The target is a class E sortase from Propionibacteriales: MVGEDVVALIRIPRFGDDYIIPVLEGTGDKVLGEGLGHFDDTAAPGQEGNFAVAGHRVTHGEPFRNMPKLEKGDQIIVETREATYTYGLINGGDSLEVTSQAGWVLDPLPKNPDGGFEPEQVPGSKLLTLIACAEVFHTDNRLIAFGELVETTPRG

The starting minibinder is: SEKSEFFYYVLILAANMSPEELESNKDEIIKWYRERFGDEEAARRLRRILDFMIDIHASREEEKQ

Structure prediction before any mutation:
């Protein structure tokens, strides 16, 4: 559960030019209290599969408070020591809402069991998933945004 | 919360520092965070985040020349 190694820094231009948030390994309460958490069974940044990260929307500094403002085509910029990986969102931040039971969003190539939105089913895809904890009143909802890798800029 | 607000304020501030400025201020930032909030684990996490940021800043400076 607790890696606590820094995986990346994320910038999201829709959230502001100065928005920056760390991603730490794991999704336990200590990690999510200060930034975003990387699901430890999902791909690393820039790799084949699904780089999946979670963040709070209502509590803990609200790193994803503006999740619903995200739009298809928005950039998610993931900075690591090795490279900067730019993902482009393929759905809006308020377009897909699931329960905590929707493990399919973490799959290397998510396929929606309900017949709703899903990434194009291309083997070898390099995907990102943002998971925002929605309002906890009466429901266990998560807002989901998928992205696909559009640029890798090796760090010099 | 006050702790979370300070944390995100520090991240914005650090992101706008040069690697040299951040390195020079890092220990003082971490000391103040530790003393204000009494959380050693959080302070160690903040140090790792700032060190990671320094590494990225240094690489970015090289690319711009």
């Amino acid at each position: 559960m607790v890696g606590e190694d820094v995986v990346a820094l994320i910038r999201i231009p829709r959230f502001g030019d100065d928005y920056i948030i760390p991603v730490l390994e794991g999704t336990g309460d200590k990690v999510l209290g200060e930034g975003l958490g990387h699901f430890d069974d999902t791909a690393a940044p820039g790799q084949e599969g699904n780089f999946a990260v979670a963040g709070h929307r209502v509590t803990h500094g609200e790193p994803f408070r503006n999740m619903p403002k995200l739009e298809k085509g928005d950039q998610i910029i993931v900075e690591t020591r090795e490279a900067t990986y730019t993902y482009g969102l393929i759905n809006g931040g308020d377009s897909l809402e699931v329960t905590s039971q929707a493990g399919w969003v973490l799959d290397p190539l998510p396929k929606n069991p309900d017949g709703g939105f899903e990434p194009e089913q291309v083997p070898g895809s390099k995907l990102l998933t943002l998971i925002a904890c929605a309002e906890v009143f009466h429901t266990d909802n998560r807002l989901i945004a998928f992205g696909e890798l559009v640029e890798t800029t090796p760090r010099g | 919360s006050e702790k979370s607000e300070f944390f995100y304020y520090v991240l914005i501030l650090a992101a706008n520092m040069s690697p040299e400025e951040l390195e020079s201020n890092k220990d003082e930032i971490i000391k103040w965070y530790r003393e204000r909030f009494g959380d050693e684990e959080a302070a160690r996490r903040l140090r790792r985040i700032l060190d990671f940021m320094i590494d990225i800043h240094a690489s970015r400076e090289e690319e711009k020349q």

Every structure here, and every gain, loss or lack of change in binding, is computed rather than measured.

## Mutant 1

Problem: In the starting binder, I12 grazes target D18 and I20, and E62 has no stable contact. What's the binding verdict on I12R with E62R?

Solution: Favorable: predicted binding is stronger, and this mutant becomes the incumbent, the design to build on and beat. R12 forms a salt bridge with target D18 while R62 stays free, so the new charge pair is the likelier cause.

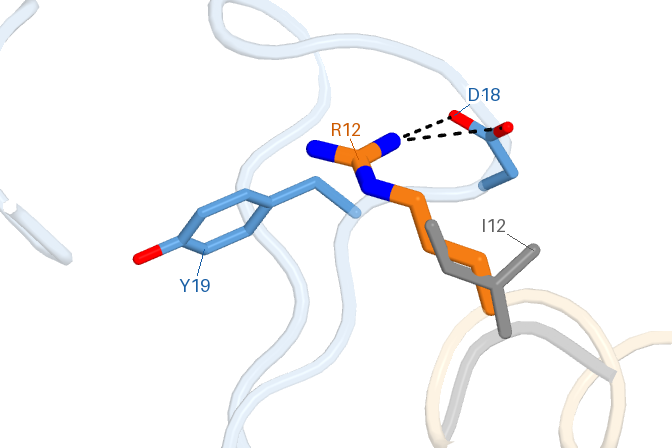
I12R beside target D18 and Y19, with the old side chain gray, the new one orange and target residues blue. The close-ups each come from a single predicted structure, whose polar contacts are dashed; the description keeps to bonds found in a majority of the models.

## Mutant 2

Problem: Binder R48 pairs with target E4, and binder R60 pairs with target E79 near the target's positive R11. Would R48A with R60D be a step backward?

Solution: No, the prediction is more like standing still, and the incumbent stays. D60 pairs with target R155, but the bridges to target E4 and D18 disappear. Gains and losses may cancel.

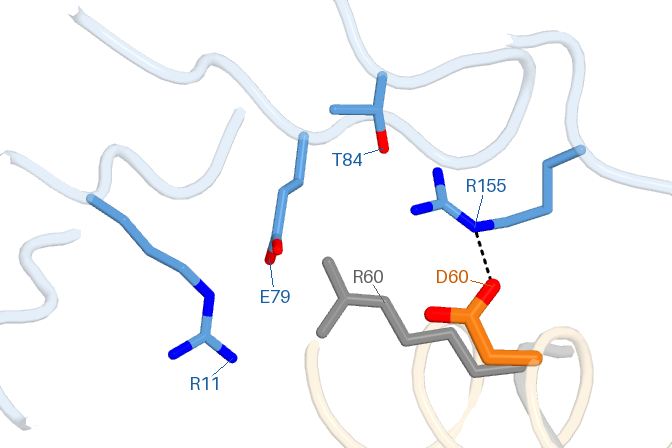
R60D among target R11, E79 and R155.

## Mutant 3

Problem: Binder Y8 lies against target I21, G61 and P63 and hydrogen-bonds to the G35 backbone. Binder D51 grazes target R81, and binder E63 bonds to the target's G156 backbone. Would you expect Y8A, D51E and E63R to destabilise the complex?

Solution: Yes, it is predicted to be far less stable. A8 and E51 make no lasting contact, and R63 bonds to the target's P154 backbone. Losing the aromatic ring and its hydroxyl probably costs most.

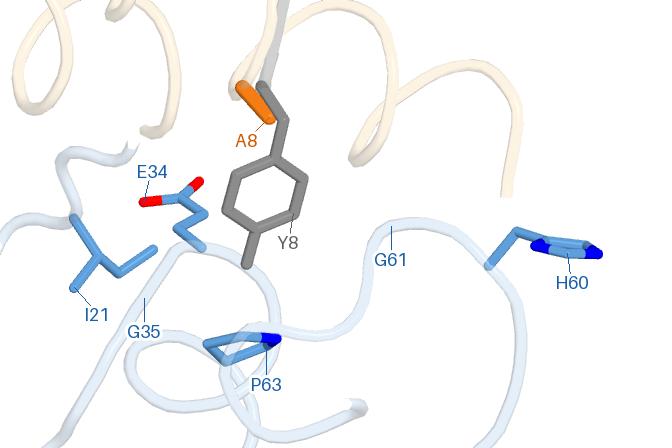
Y8A beside target I21, G35, G61 and P63.

## Mutant 4

Problem: Binder V10 has no stable contact, and R60 sits between target E79 and R11. Is V10L with R60D bad news for binding?

Solution: No, the prediction is good news, and both mutations are kept. D60 bridges to target R155, ending the repulsion with R11, and binder R45 pairs with target E34. L10 stays out of contact. Unlike mutant 2, this one retains R48, which may explain the difference, though L10 could help indirectly.

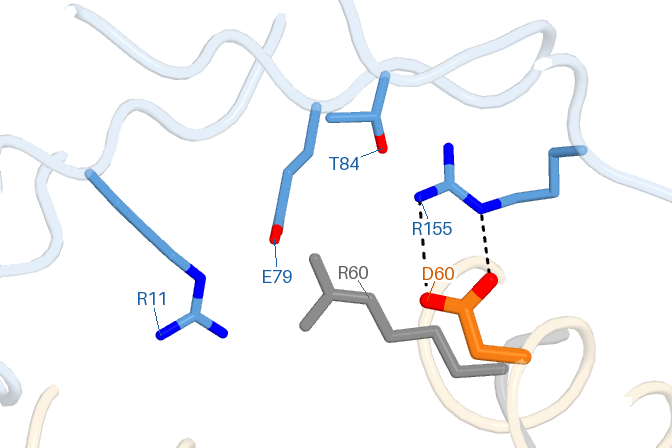
R60D with target R11, E79 and R155.

## Mutant 5

Problem: Binder K3 and A42 graze target E34, while F52 nestles among target V6 to L9, T80 and R81. What happens to binding with K3R, A42S and F52Y?

Solution: It is predicted to stay put, so the incumbent remains. R3 bridges to target E34, S42 hydrogen-bonds to it, and Y52 bonds to the backbone of target V7 and R81. These polar contacts may only repay the cost of displacing water.

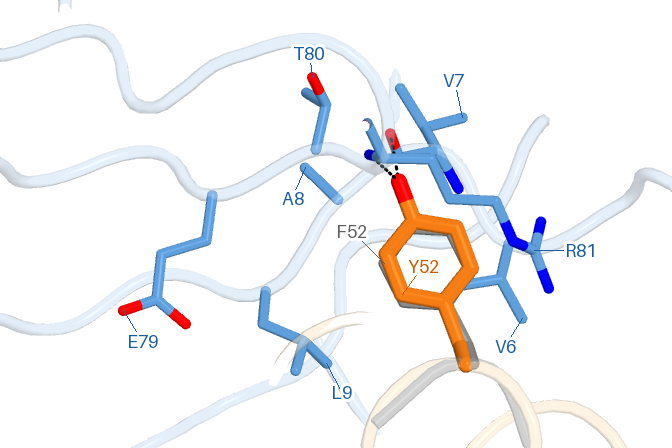
F52Y among target V6 to L9, T80 and R81.

## Mutant 6

Problem: Binder K31 and K64 lack stable contacts, and F52 occupies the same pocket. Do K31N, F52Y and K64A strengthen binding?

Solution: No, computed binding stays about the same, and none is kept. N31 and A64 remain free. Y52 repeats its backbone bonds, while binder Y8 loses target G61. The added hydroxyl seems to offer little.

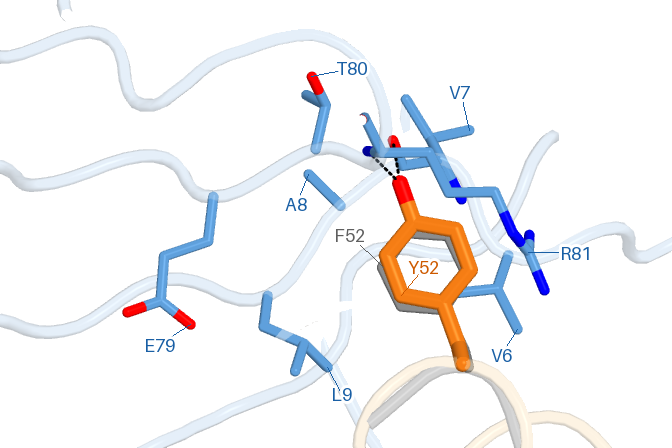
F52Y with target V7, R81 and their neighbours.

## Mutant 7

Problem: Binder S1 skims target H60, and I56 rests against target E79, T80 and R155. What's the binding verdict on S1H with I56N?

Solution: Unfavorable: predicted binding is much weaker. H1 leans on target H60, but N56 holds only target R155, and binder F52 and M53 lose target V7 and L9, respectively. A polar amide probably loosens this hydrophobic cluster.

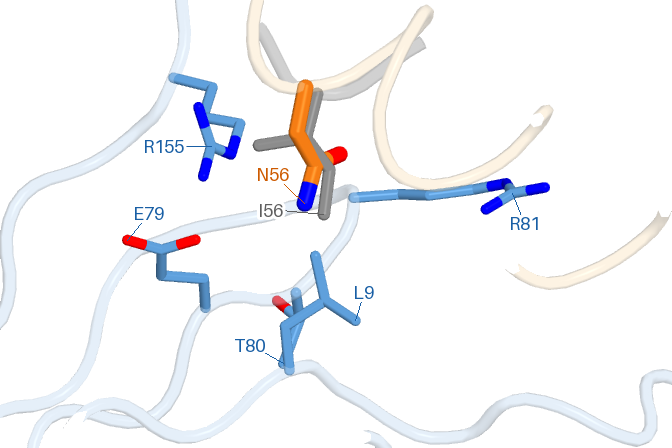
I56N near target L9, E79, T80 and R155.

## Mutant 8

Problem: Binder S1 skims target H60, S4 skims target G33 and G61, and D60 pairs with target R155. Would S1N, S4R and D60T be a step backward?

Solution: Yes, modelled binding worsens. N1 adds little and R4 bridges to target E62, but T60 offers target R155 only a hydrogen bond. Contacts with target Y19, E34 and G61 also drop away. The lost charge at 60 or the added bulk at 4 could be responsible.

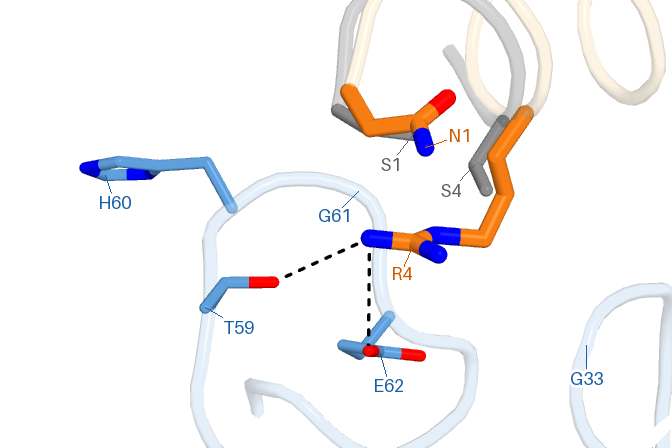
S4R and S1N near target G33, H60, G61 and E62.

## Mutant 9

Problem: Binder F7 leans on target E34, I49 covers target P22, and D55 pairs with target R81. Would you expect F7Y, I49G and D55Q to destabilise the complex?

Solution: Yes, lower stability is predicted. Y7 keeps its contact, but G49 scarcely reaches the target and Q55 trades the salt bridge for a hydrogen bond. Glycine removes packing and tends to weaken helices, making it a plausible culprit alongside the lost charge.

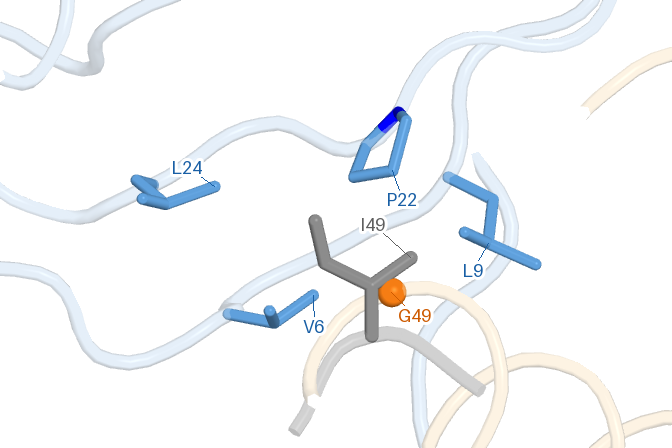
I49G facing target V6, L9, P22 and L24.

## Mutant 10

Problem: Binder Y33 hydrogen-bonds to target E34, R45 bridges to it, and I56 meets target E79, T80 and R155. Are Y33R, R45K and I56V bad news for binding?

Solution: The prediction is neither good nor bad, so the incumbent holds. R33 takes over the bridge, K45 contacts target L24, E34 and nearby backbone, and V56 meets target E79, R81 and R155. Valine apparently preserves nonpolar packing that asparagine cannot.

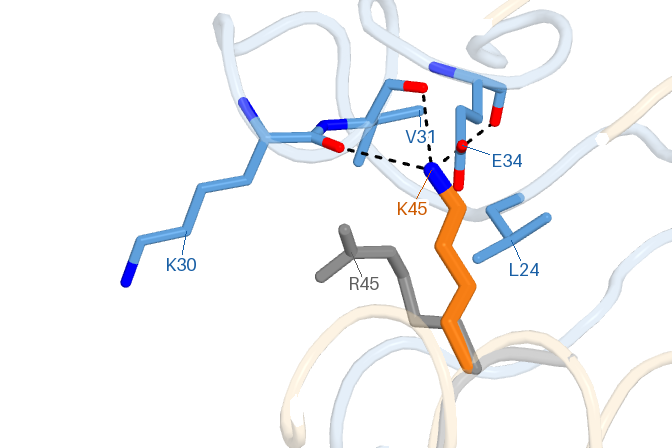
R45K beside target L24, K30, V31 and E34.

## Mutant 11

Problem: Binder Y33 and H57 hydrogen-bond to target E34 and R11, respectively. What happens to binding with Y33F and H57D?

Solution: It is expected to stay put, and neither is adopted. Both new side chains lose touch with the target, suggesting that these hydrogen bonds contribute little.

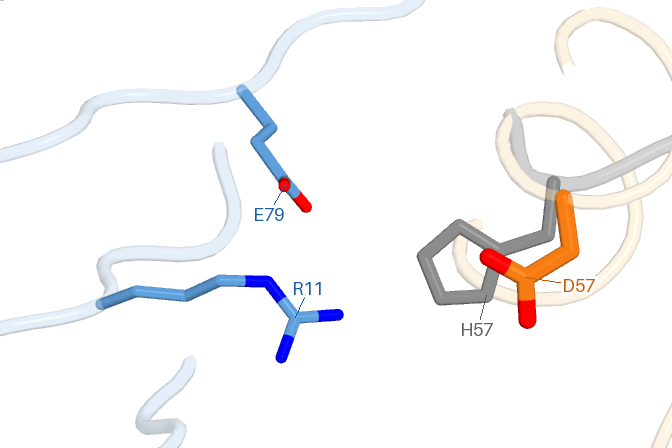
H57D near target R11 and E79.

## Mutant 12

Problem: Binder K3 grazes target E34, A15 sits against target I20, and D55 pairs with target R81. Do K3E, A15L and D55K strengthen binding?

Solution: No, predicted binding gets far weaker. E3 and K55 face like charges in target E34 and R81. L15 reaches target D18 and I20, while binder R12 loses packing against target D18 and Y19. Repulsion and crowding may both contribute.

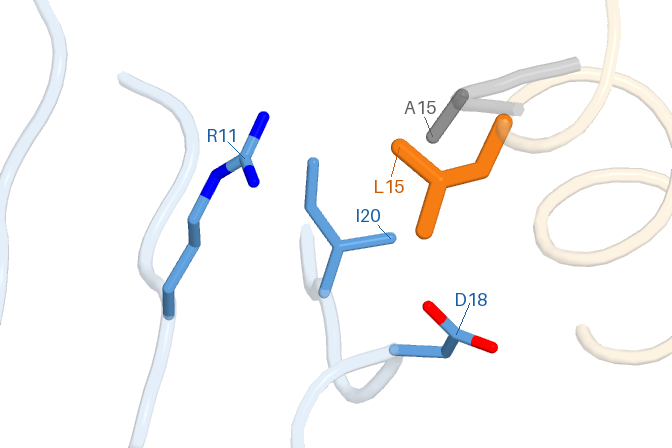
A15L beside target R11, D18 and I20.

## Mutant 13

Problem: Binder F7 touches target E34, I49 covers target P22, and F52 fills the pocket around target V6 and L9. What's the binding verdict on F7L, I49H and F52R?

Solution: Strongly unfavorable, by prediction. No reliable bound arrangement emerges, so new contacts cannot be read. Placing polar and charged groups on a nonpolar patch is a plausible cause.

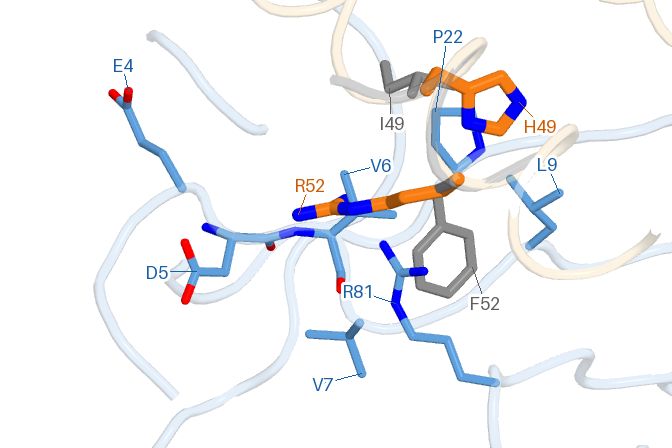
F52R and I49H, laid onto the incumbent's pose, near target V6, L9, P22 and R81.

## Mutant 14

Problem: Binder K31 has no stable contact, R45 pairs with target E34, and S59 rests on target R155. Would K31N, R45T and S59A be a step backward?

Solution: No, a predicted step forward, and all three are kept. T45 fits against target L24 and E34, A59 stays on target R155, and N31 is free. Binder R48 gains a bridge to target D5. Compact threonine and helix-friendly alanine may fit better, though neither is tested alone.

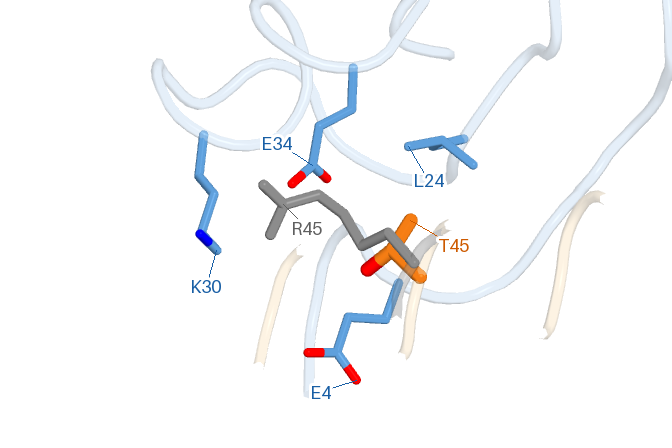
R45T among target E4, L24, K30 and E34.

## Mutant 15

Problem: Binder A15 and M53 lie against target I20 and L9, respectively. Would you expect A15K with M53V to destabilise the complex?

Solution: Yes, the computed loss is large. K15 keeps its contact and bridges to target E79, but V53 hardly reaches target L9. Lost hydrophobic packing, or a long charged chain in alanine's place, probably outweighs the bridge.

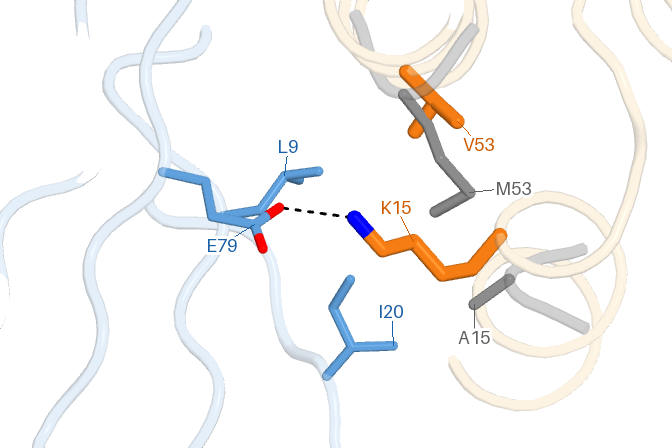
A15K and M53V near target L9, I20 and E79.

## Mutant 16

Problem: Binder L11 touches target P22, and E41 touches target K30 near the target's acidic E4. Binder F52 sits in its pocket. Are L11V, E41S and F52Y bad news for binding?

Solution: No, the prediction is good news, and this becomes the incumbent. V11 only brushes target I20 and P22, S41 hydrogen-bonds to target K30, and Y52 makes its backbone bonds. Binder T45 also bonds to target E34. Since earlier F52Y mutants are neutral, relief of repulsion at 41 is a likelier explanation.

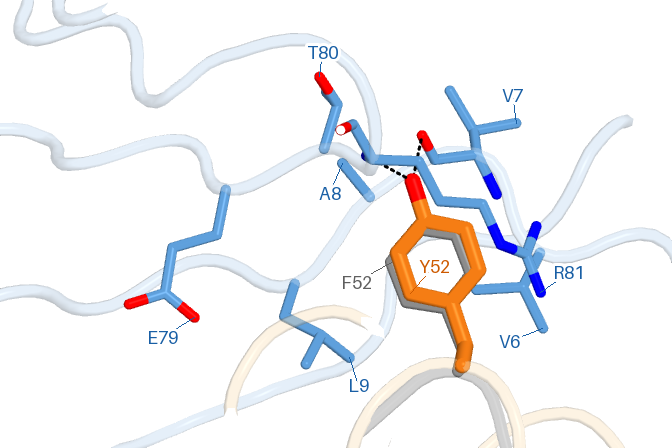
F52Y within target V6 to L9, T80 and R81.

## Mutant 17

Problem: Binder V11 brushes target I20 and P22, Y52 fills its pocket, and A59 rests on target R155. What happens to binding with V11I, Y52V and A59D?

Solution: It is predicted to stay put, and the incumbent stands. V52 retains only target V6 and R81, I11 settles on target P22, and D59 stays against target R155. Better packing at 11 may offset the smaller, still nonpolar, residue at 52.

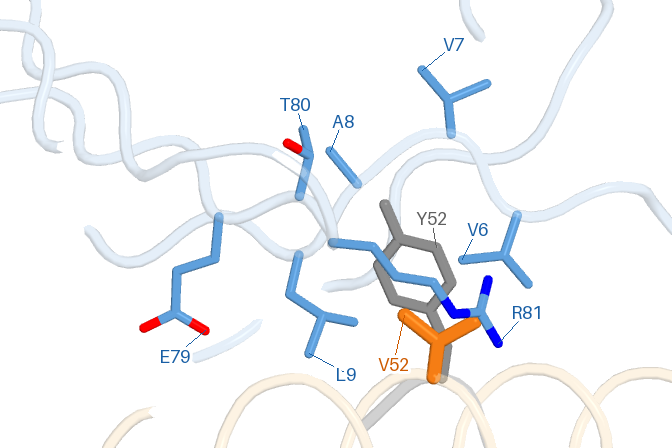
Y52V among target V6 to L9, T80 and R81.

## What this target wants

Mutant 16 is the best design overall, with predicted binding far better than the start. It carries V10L, L11V, I12R, K31N, E41S, R45T, F52Y, S59A, R60D and E62R: SEKSEFFYYLVRLAANMSPEELESNKDEIINWYRERFGDESAARTLRRILDYMIDIHAADEREKQ

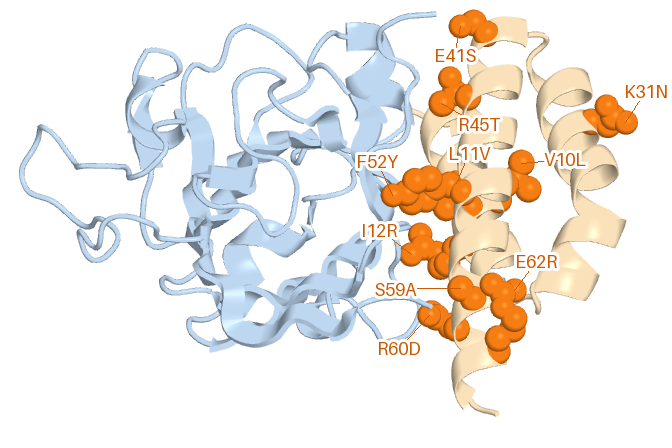
The final complex, with the target pale blue, the binder pale orange and side chains that differ from the start as orange spheres.

Because mutations come in groups, individual roles are inferred. The predictions favor a hydrophobic binder face of I49, M53, I56 and an aromatic at 52, covering the target's V6 to L9, P22, L24 and T80. Valine can be tolerated at 52 or 56. On the binder's first helix, they favor Y8 against target I21 and G35, and a small residue at 15.

Around this core, they favor complementary charges: binder R12 near target D18, R48 near target E4 and D5, D55 at target R81, and D60 at target R155. Small neutral residues suit binder positions 41, 45 and 59. They disfavor stripping the ring from Y8, enlarging A15, shortening M53, putting glycine or polar residues in the hydrophobic face, and setting like charges together. An extra salt bridge at the rim is not expected to make up for lost core packing.